A binder for this site on the ribonuclease VapC, from an unclassified Sphingomonas, faces a problem of mixed chemistry. The largely helical surface sets greasy side chains beside charged ones, and covering the first risks cutting the second off from water.

Target sequence: MIVIADASSVGTFLIPDESGAFAEFARLVCRSTPIHVPSIWSAEVANLLRTAYRRGRINDAEMQDAVAIAETMLSAVQIEPDPSIGAILDHALRTGLSAYDASYALLAARLNAPLLTADGPLRRAAQTLGLKVLTP

Starting nanobody: QVQLVESGGGLVQPGGSLRLSCVDSRSIFSSLSKNWYRQAPGKERELVAALLPDDYTYYADSVKGRFTISRDNAKNTVYLQMRDLKPEDTAVYYCNLILPDPAEPDPWGQGTQVTVSS

Backbone model:
Amino acid sequence: MIVIADASSVGTFLIPDESGAFAEFARLVCRSTPIHVPSIWSAEVANLLRTAYRRGRINDAEMQDAVAIAETMLSAVQIEPDPSIGAILDHALRTGLSAYDASYALLAARLNAPLLTADGPLRRAAQTLGLKVLTP
Amino acid sequence: QVQLVESGGGLVQPGGSLRLSCVDSRSIFSSLSKNWYRQAPGKERELVAALLPDDYTYYADSVKGRFTISRDNAKNTVYLQMRDLKPEDTAVYYCNLILPDPAEPDPWGQGTQVTVSS
């Protein structure tokens, strides 16, 4: 089973103050299944950590730990080719998603793969599209 | 170091039941998920069920409604109750814990064979 994981799902186990059942589920899925992502994934993960650090949610040591985990994940994920700009735009307009979130939904549809996300809007759009969303 | 031991596998007819056990020789009382995987011959290992924090559970679609994960804290044991077994459930079943640091090897058991044949 291939799974499409967005940055929000990964953030739940990279940032210590987001512990709980979903964070452990996301960690489990990412360790147990092949993860496929669009090209924007690494930049989104980096920005998620940058934002957490600037807001004081993680200190220097916690950021170093989170980066080490994220780099290990990056070496194991399959980065998929992006669709055309027009395909991303059409999907975003039809779903009401951002172009970034539409990239994840479009990849999940193309690969017929379930989506792992902590983002409410992306989850709801995926369900409306008939995509499988992994939940505990 | 955590050591996990699976048991309860065996040969069963289609429609039958088995209960697998996973015991930690020291302790399995942690906030980490306690997970069951299976690996059929020539296939990749797949996640089957998980016991998550606060007793949330996850089941793969192929086993949902037929398999039940549970625990007995007094015995440091996690169970996988398998009902309505099918030939496609034939596999070696493993339990594990997923550690927060992926640089550390996750503890795994050695596995228990489940064979479902007519």

Every structure and outcome here is a computed prediction, with no measured affinity behind it. Residues are numbered sequentially along each chain, not by an antibody scheme. Mutations are always in the binder, and each variant is compared with its parent, the best design so far.

Pro102 in CDR3 rests against target Ile69 and Thr72. If the Pro102→Gly variant were made, would it be expected to lose grip?

Result: Yes, its predicted grip loosens sharply, and no reliable binding mode emerges. Glycine removes both a nonpolar ring and a backbone restraint, which this parent may depend on.

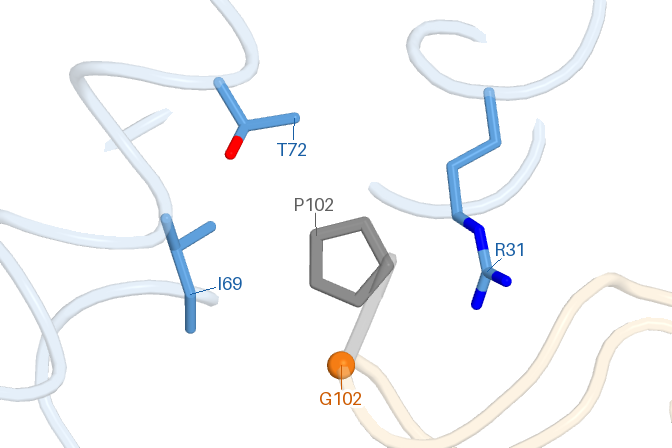
Pro102→Gly near target Arg31, Ile69 and Thr72, with the old side chain gray, the new one orange and target residues blue. These views use one predicted model apiece and draw its polar contacts as dashes; only those that persist from model to model count as bonds in the text.

Asp54 in CDR2 has no lasting contact with the target. True or false: with Asp54→Glu, the binder is no longer predicted to bind as well as its parent.

Result: False; it is predicted to bind about as well, and the parent stays. The longer acid only grazes target Ala21, apparently too little to matter.

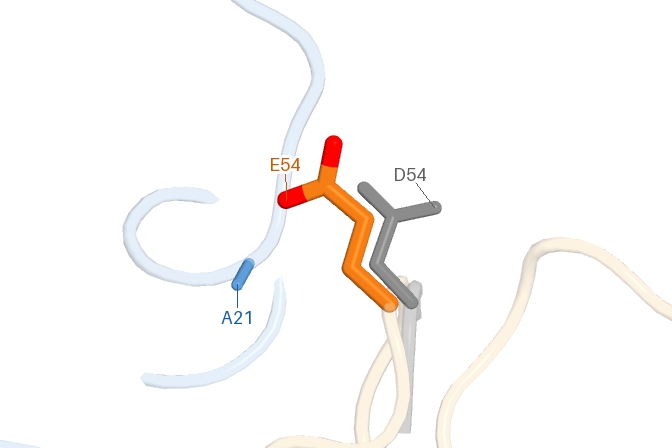
Asp54→Glu beside target Ala21.

The backbone of Pro100 in CDR3 hydrogen-bonds to target Arg27. Assume Pro100→Asp is introduced. Is binding predicted to drop?

Result: Yes, steeply, and the model finds no convincing complex. An acid near arginines looks attractive, but the proline's shaping of the loop may be worth more.

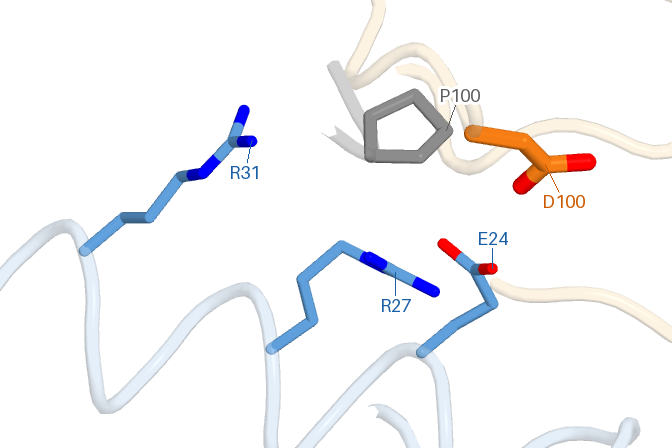
Pro100→Asp with target Glu24, Arg27 and Arg31.

In CDR2, Asp54 sits free and Tyr56 leans on target Ala21; in CDR3, the Leu99 backbone hydrogen-bonds to target Arg31. Is Asp54→Glu + Tyr56→Lys + Leu99→Met predicted to be a stronger binder?

Result: Yes, stronger in the prediction, and it becomes the parent. Lys56 and Met99 keep their predecessors' contacts and Glu54 skims target Ala21, so contacts hardly explain the gain. Asp54→Glu is neutral alone, which points to the other mutations or the combination.

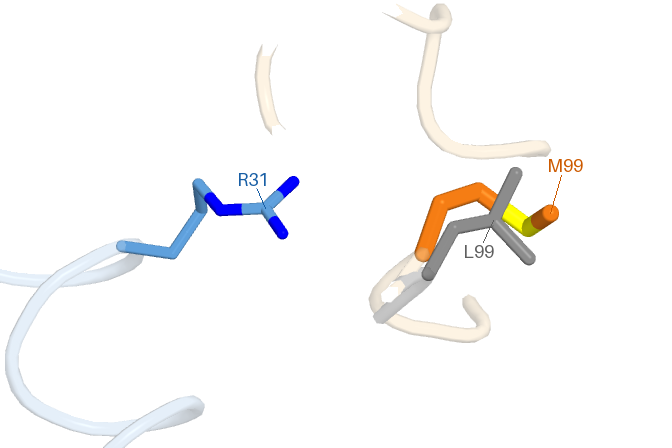
Leu99→Met beside target Arg31.

Thr57 in CDR2 just brushes target Pro136. How does Thr57→Leu change predicted affinity?

Result: It probably lowers it greatly, leaving no dependable pose. So faint a contact cannot explain this; perhaps the branched threonine steadies the strand carrying its neighbors.

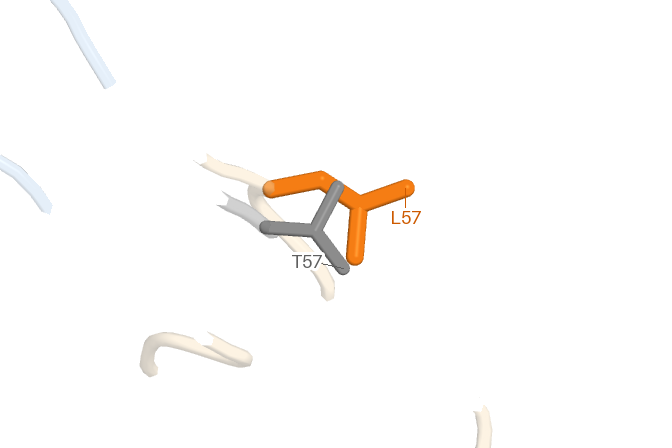
Thr57→Leu, with no target residue close enough to draw.

Ser33 in CDR1 grazes target Glu24. In CDR3, Ile98 lies against target Arg27, Leu28 and Arg31, and Asp101 skims that last arginine. True or false: Ser33→Pro + Ile98→Gly + Asp101→Thr strengthens predicted binding.

Result: False; predicted binding gets far weaker, with no trustworthy placement. Losing the isoleucine's packing is a plausible cause, but the lost charge or the new proline could also contribute.

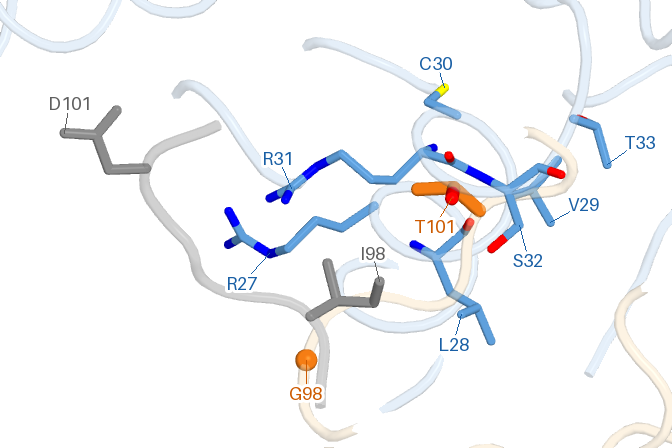
Ile98→Gly and Asp101→Thr overlaid on the parent's pose, with target residues Arg27 through Thr33.

Phe29 in CDR1 makes no steady contact with the target. If the Phe29→Pro variant were made, would its modelled grip suffer?

Result: No, its modelled grip tightens, and it becomes the parent. Pro29 also stays off the target, but binder Ser33 now packs against target Glu24 and hydrogen-bonds to it through backbone and side chain. Ile98 loses target Leu28, and Pro100 loses its bond to target Arg27. The proline presumably acts indirectly, by reshaping CDR1.

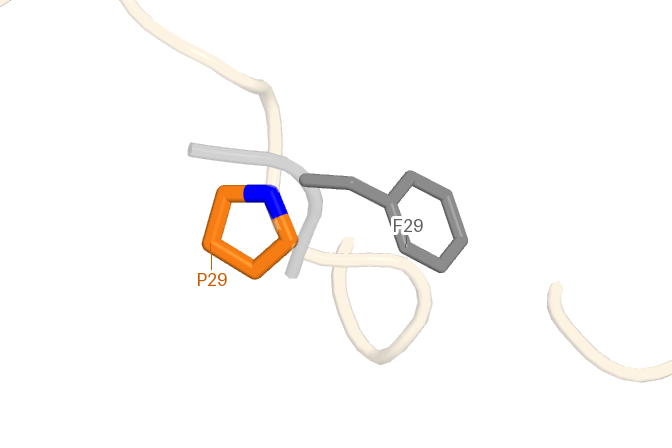
Phe29→Pro, with no target residue near enough to show.

Ser33 now nestles against target Glu24 and hydrogen-bonds to it. True or false: with Ser33→Phe, predicted binding falls short of the parent's.

Result: True, by a wide margin, and no credible complex forms in the model. Phenylalanine lacks the hydroxyl and is probably too bulky this close to the helix.

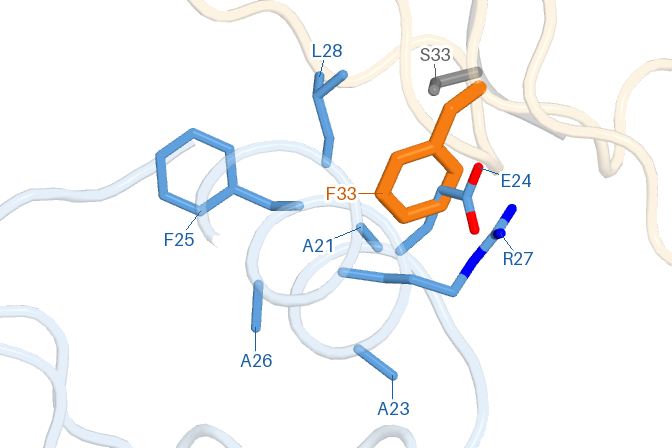
Ser33→Phe overlaid on the parent's pose, with target Ala21 and Ala23 through Leu28.

In the current parent, Pro102 packs against target Ile69 alone. Assume Pro102→Gly is introduced here. Is binding predicted to drop?

Result: No, it is predicted to rise, and this variant is carried forward. Gly102 has no steady contact, but binder Asp101 gains salt bridges to target Arg27 and Arg31, and Ile98 regains target Leu28, while Ser33 lets go of target Glu24. Added flexibility may let the acid reach the arginines. The same mutation is very costly in the starting design, so its value evidently depends on the surrounding sequence.

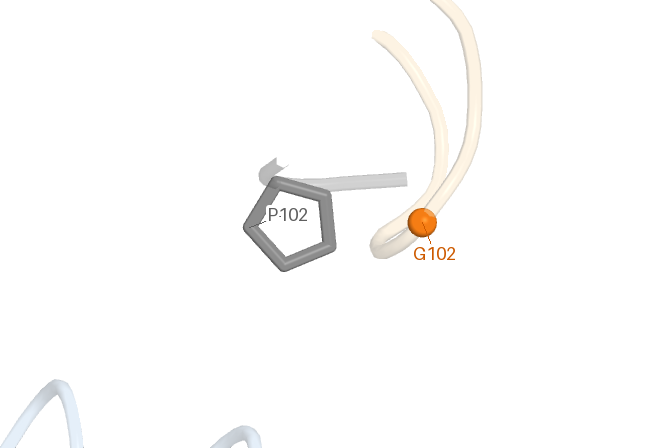
Pro102→Gly, with the old binder overlaid on the new pose and no target residue close enough to draw.

Ile98 again packs against target Arg27, Leu28 and Arg31. Is the Ile98→Val variant expected to be a stronger binder?

Result: No, it is predicted to be weaker, so isoleucine stays. Valine touches the same residues but, one carbon smaller, probably fills the space between them less fully.

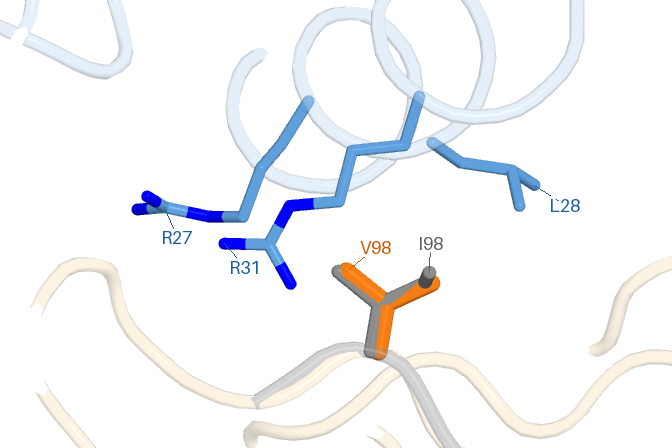
Ile98→Val among target Arg27, Leu28 and Arg31.

Ser31 in CDR1 lightly touches target Glu24, Lys56 rests on target Ala21, and the Met99 backbone bonds to target Arg31. How does Ser31→Thr + Lys56→Tyr + Met99→Leu change computed affinity?

Result: It probably lowers it severely, and the complex cannot be placed with confidence. Two of these mutations undo part of an earlier gain, which suggests that Lys56, Met99 or both matter, though Thr31 may share the blame.

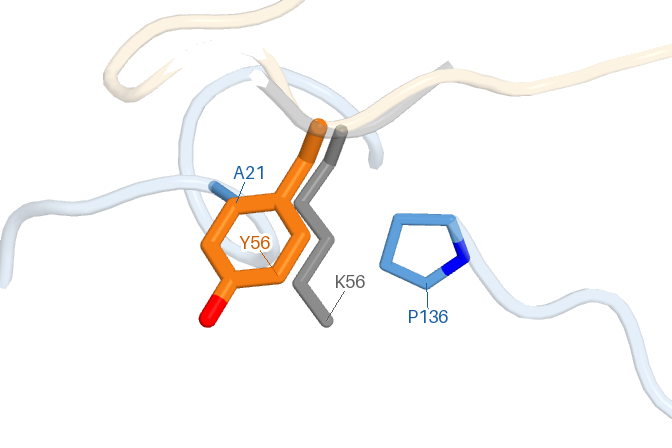
Lys56→Tyr near target Ala21 and Pro136.

Met99 holds target Arg31 through a backbone hydrogen bond. True or false: Met99→Trp strengthens binding in the model.

Result: False; modelled binding gets much weaker. The Trp99 backbone bonds to both target Arg27 and Arg31, and Ser33 recovers target Glu24, but Asp101 loses both salt bridges and Ile98 loses target Arg27. The large ring seems to rearrange CDR3, and the new hydrogen bonds do not compensate.

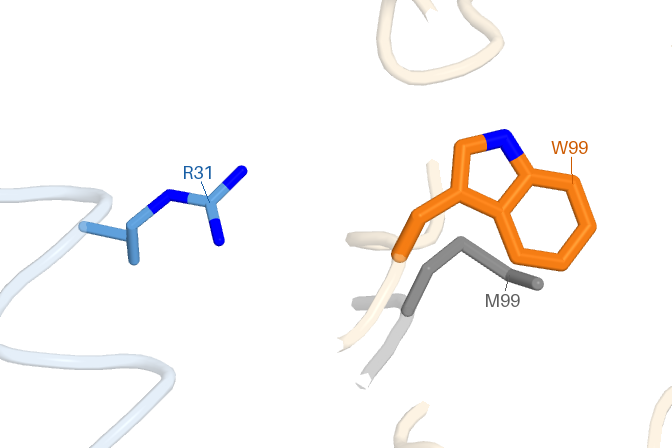
Met99→Trp beside target Arg31.

Lys56 contacts target Ala21, Ile98 covers target Arg27, Leu28 and Arg31, and the Met99 backbone bonds to target Arg31. Would Lys56→Tyr + Ile98→Val + Met99→Leu be expected to lose grip?

Result: Yes, its predicted grip loosens greatly, with no reliable pose. Valine alone costs less, again implicating the return to Tyr56 and Leu99 without separating the two.

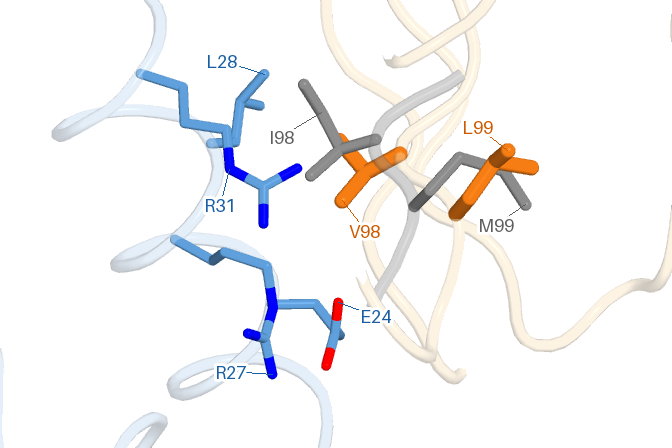
Ile98→Val and Met99→Leu overlaid on the parent's pose, with target Glu24, Arg27, Leu28 and Arg31.

Tyr58 in CDR2 packs against target Phe25. True or false: with Tyr58→Lys, the binder is no longer predicted to match its parent.

Result: True, it is predicted to bind far less well, and no convincing arrangement is found. A flexible, charged chain is probably a poor substitute for a ring at this nonpolar patch.

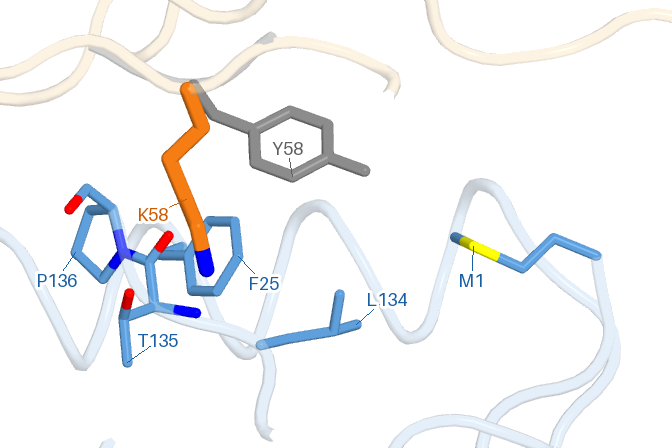
Tyr58→Lys overlaid on the parent's pose, with target Met1, Phe25, Leu134, Thr135 and Pro136.

Ser33 now only brushes target Leu28. Assume Ser33→Arg is introduced. Is binding predicted to drop?

Result: Yes, heavily, and the model settles on no pose. Arginine could in principle pair with target Glu24, but like phenylalanine it probably lacks room.

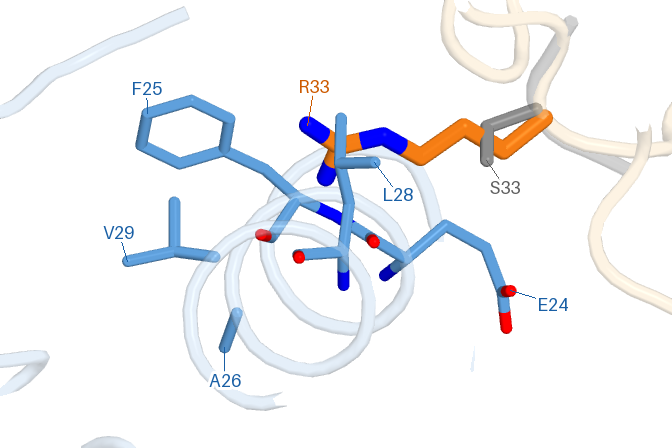
Ser33→Arg overlaid on the parent's pose, with target Glu24, Phe25, Ala26, Leu28 and Val29.

In CDR2, Leu52 meets target Glu24, Phe25 and Pro136, and Pro53 meets target Ala21 and Glu24; Ile98 lies on target Arg27, Leu28 and Arg31. Is Leu52→Phe + Pro53→Ile + Ile98→Leu a stronger binder in the prediction?

Result: No, it is predicted to be much weaker. Phe52 trades target Pro136 for Leu28, Ile53 packs only on target Gly20, and Leu98 keeps the same partners. Framework Tyr37 also loses its hydrogen bond to target Ser32. A bulkier CDR2 may shift the whole binder, though no mutation is isolated.

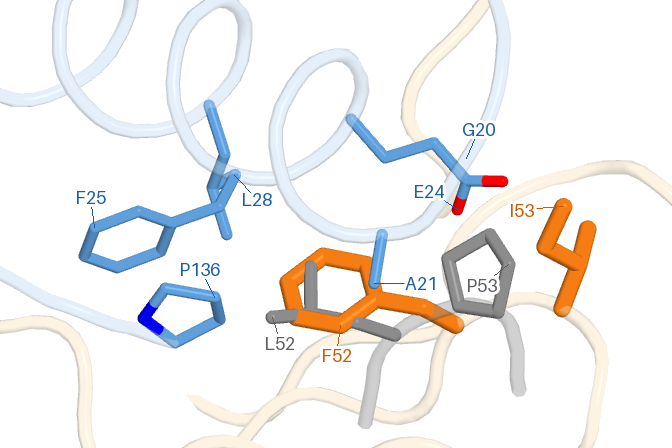
Leu52→Phe and Pro53→Ile with target Gly20, Ala21, Glu24, Phe25, Leu28 and Pro136.

Target Arg31 receives packing from Ile98, a backbone hydrogen bond from Met99 and a salt bridge from Asp106, all in CDR3. How does Ile98→Gly + Met99→His + Asp106→Glu change predicted affinity?

Result: It probably lowers it drastically, leaving no believable complex. Stripping the side chain from position 98 fits the cost of merely shortening it, but the other mutations may add to the loss.

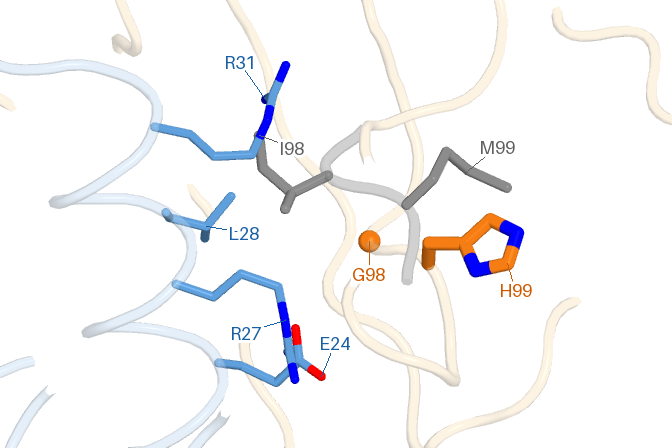
Ile98→Gly and Met99→His with target Glu24, Arg27, Leu28 and Arg31.

The best design overall carries Phe29→Pro + Asp54→Glu + Tyr56→Lys + Leu99→Met + Pro102→Gly. It is predicted to bind far better than the starting nanobody, with a confidently modelled interface.

Final sequence: QVQLVESGGGLVQPGGSLRLSCVDSRSIPSSLSKNWYRQAPGKERELVAALLPEDKTYYADSVKGRFTISRDNAKNTVYLQMRDLKPEDTAVYYCNLIMPDGAEPDPWGQGTQVTVSS

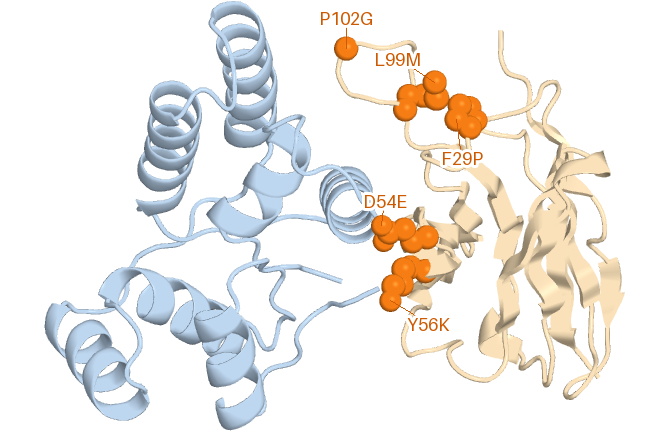
The final complex, with the target pale blue, the binder pale orange and side chains that differ from the start as orange spheres.

The predictions favor a binder that covers target Phe25 and Leu28 with close-fitting side chains and offers acids to target Arg27 and Arg31. In CDR3, that means isoleucine at 98, a backbone hydrogen bond from 99, Asp101 bridging both arginines and Asp106 bridging target Arg31. In CDR2, it means an aromatic ring at 58 against target Phe25, with Leu52 and Pro53 along the helix, and Lys56 kept together with Met99 of CDR3. Binder Asn35 and Leu47 on target Leu28, Tyr37 on target Ser32 and Asp61 on target Lys132 complete the modelled interface, although no variant tests them.

Loop shape also appears to count: the predictions favor Pro29 and, only in the later background, Gly102. They disfavor large residues at binder position 33, tryptophan at 99, a smaller side chain at 98, leucine at 57, lysine at 58 and aspartate in place of Pro100.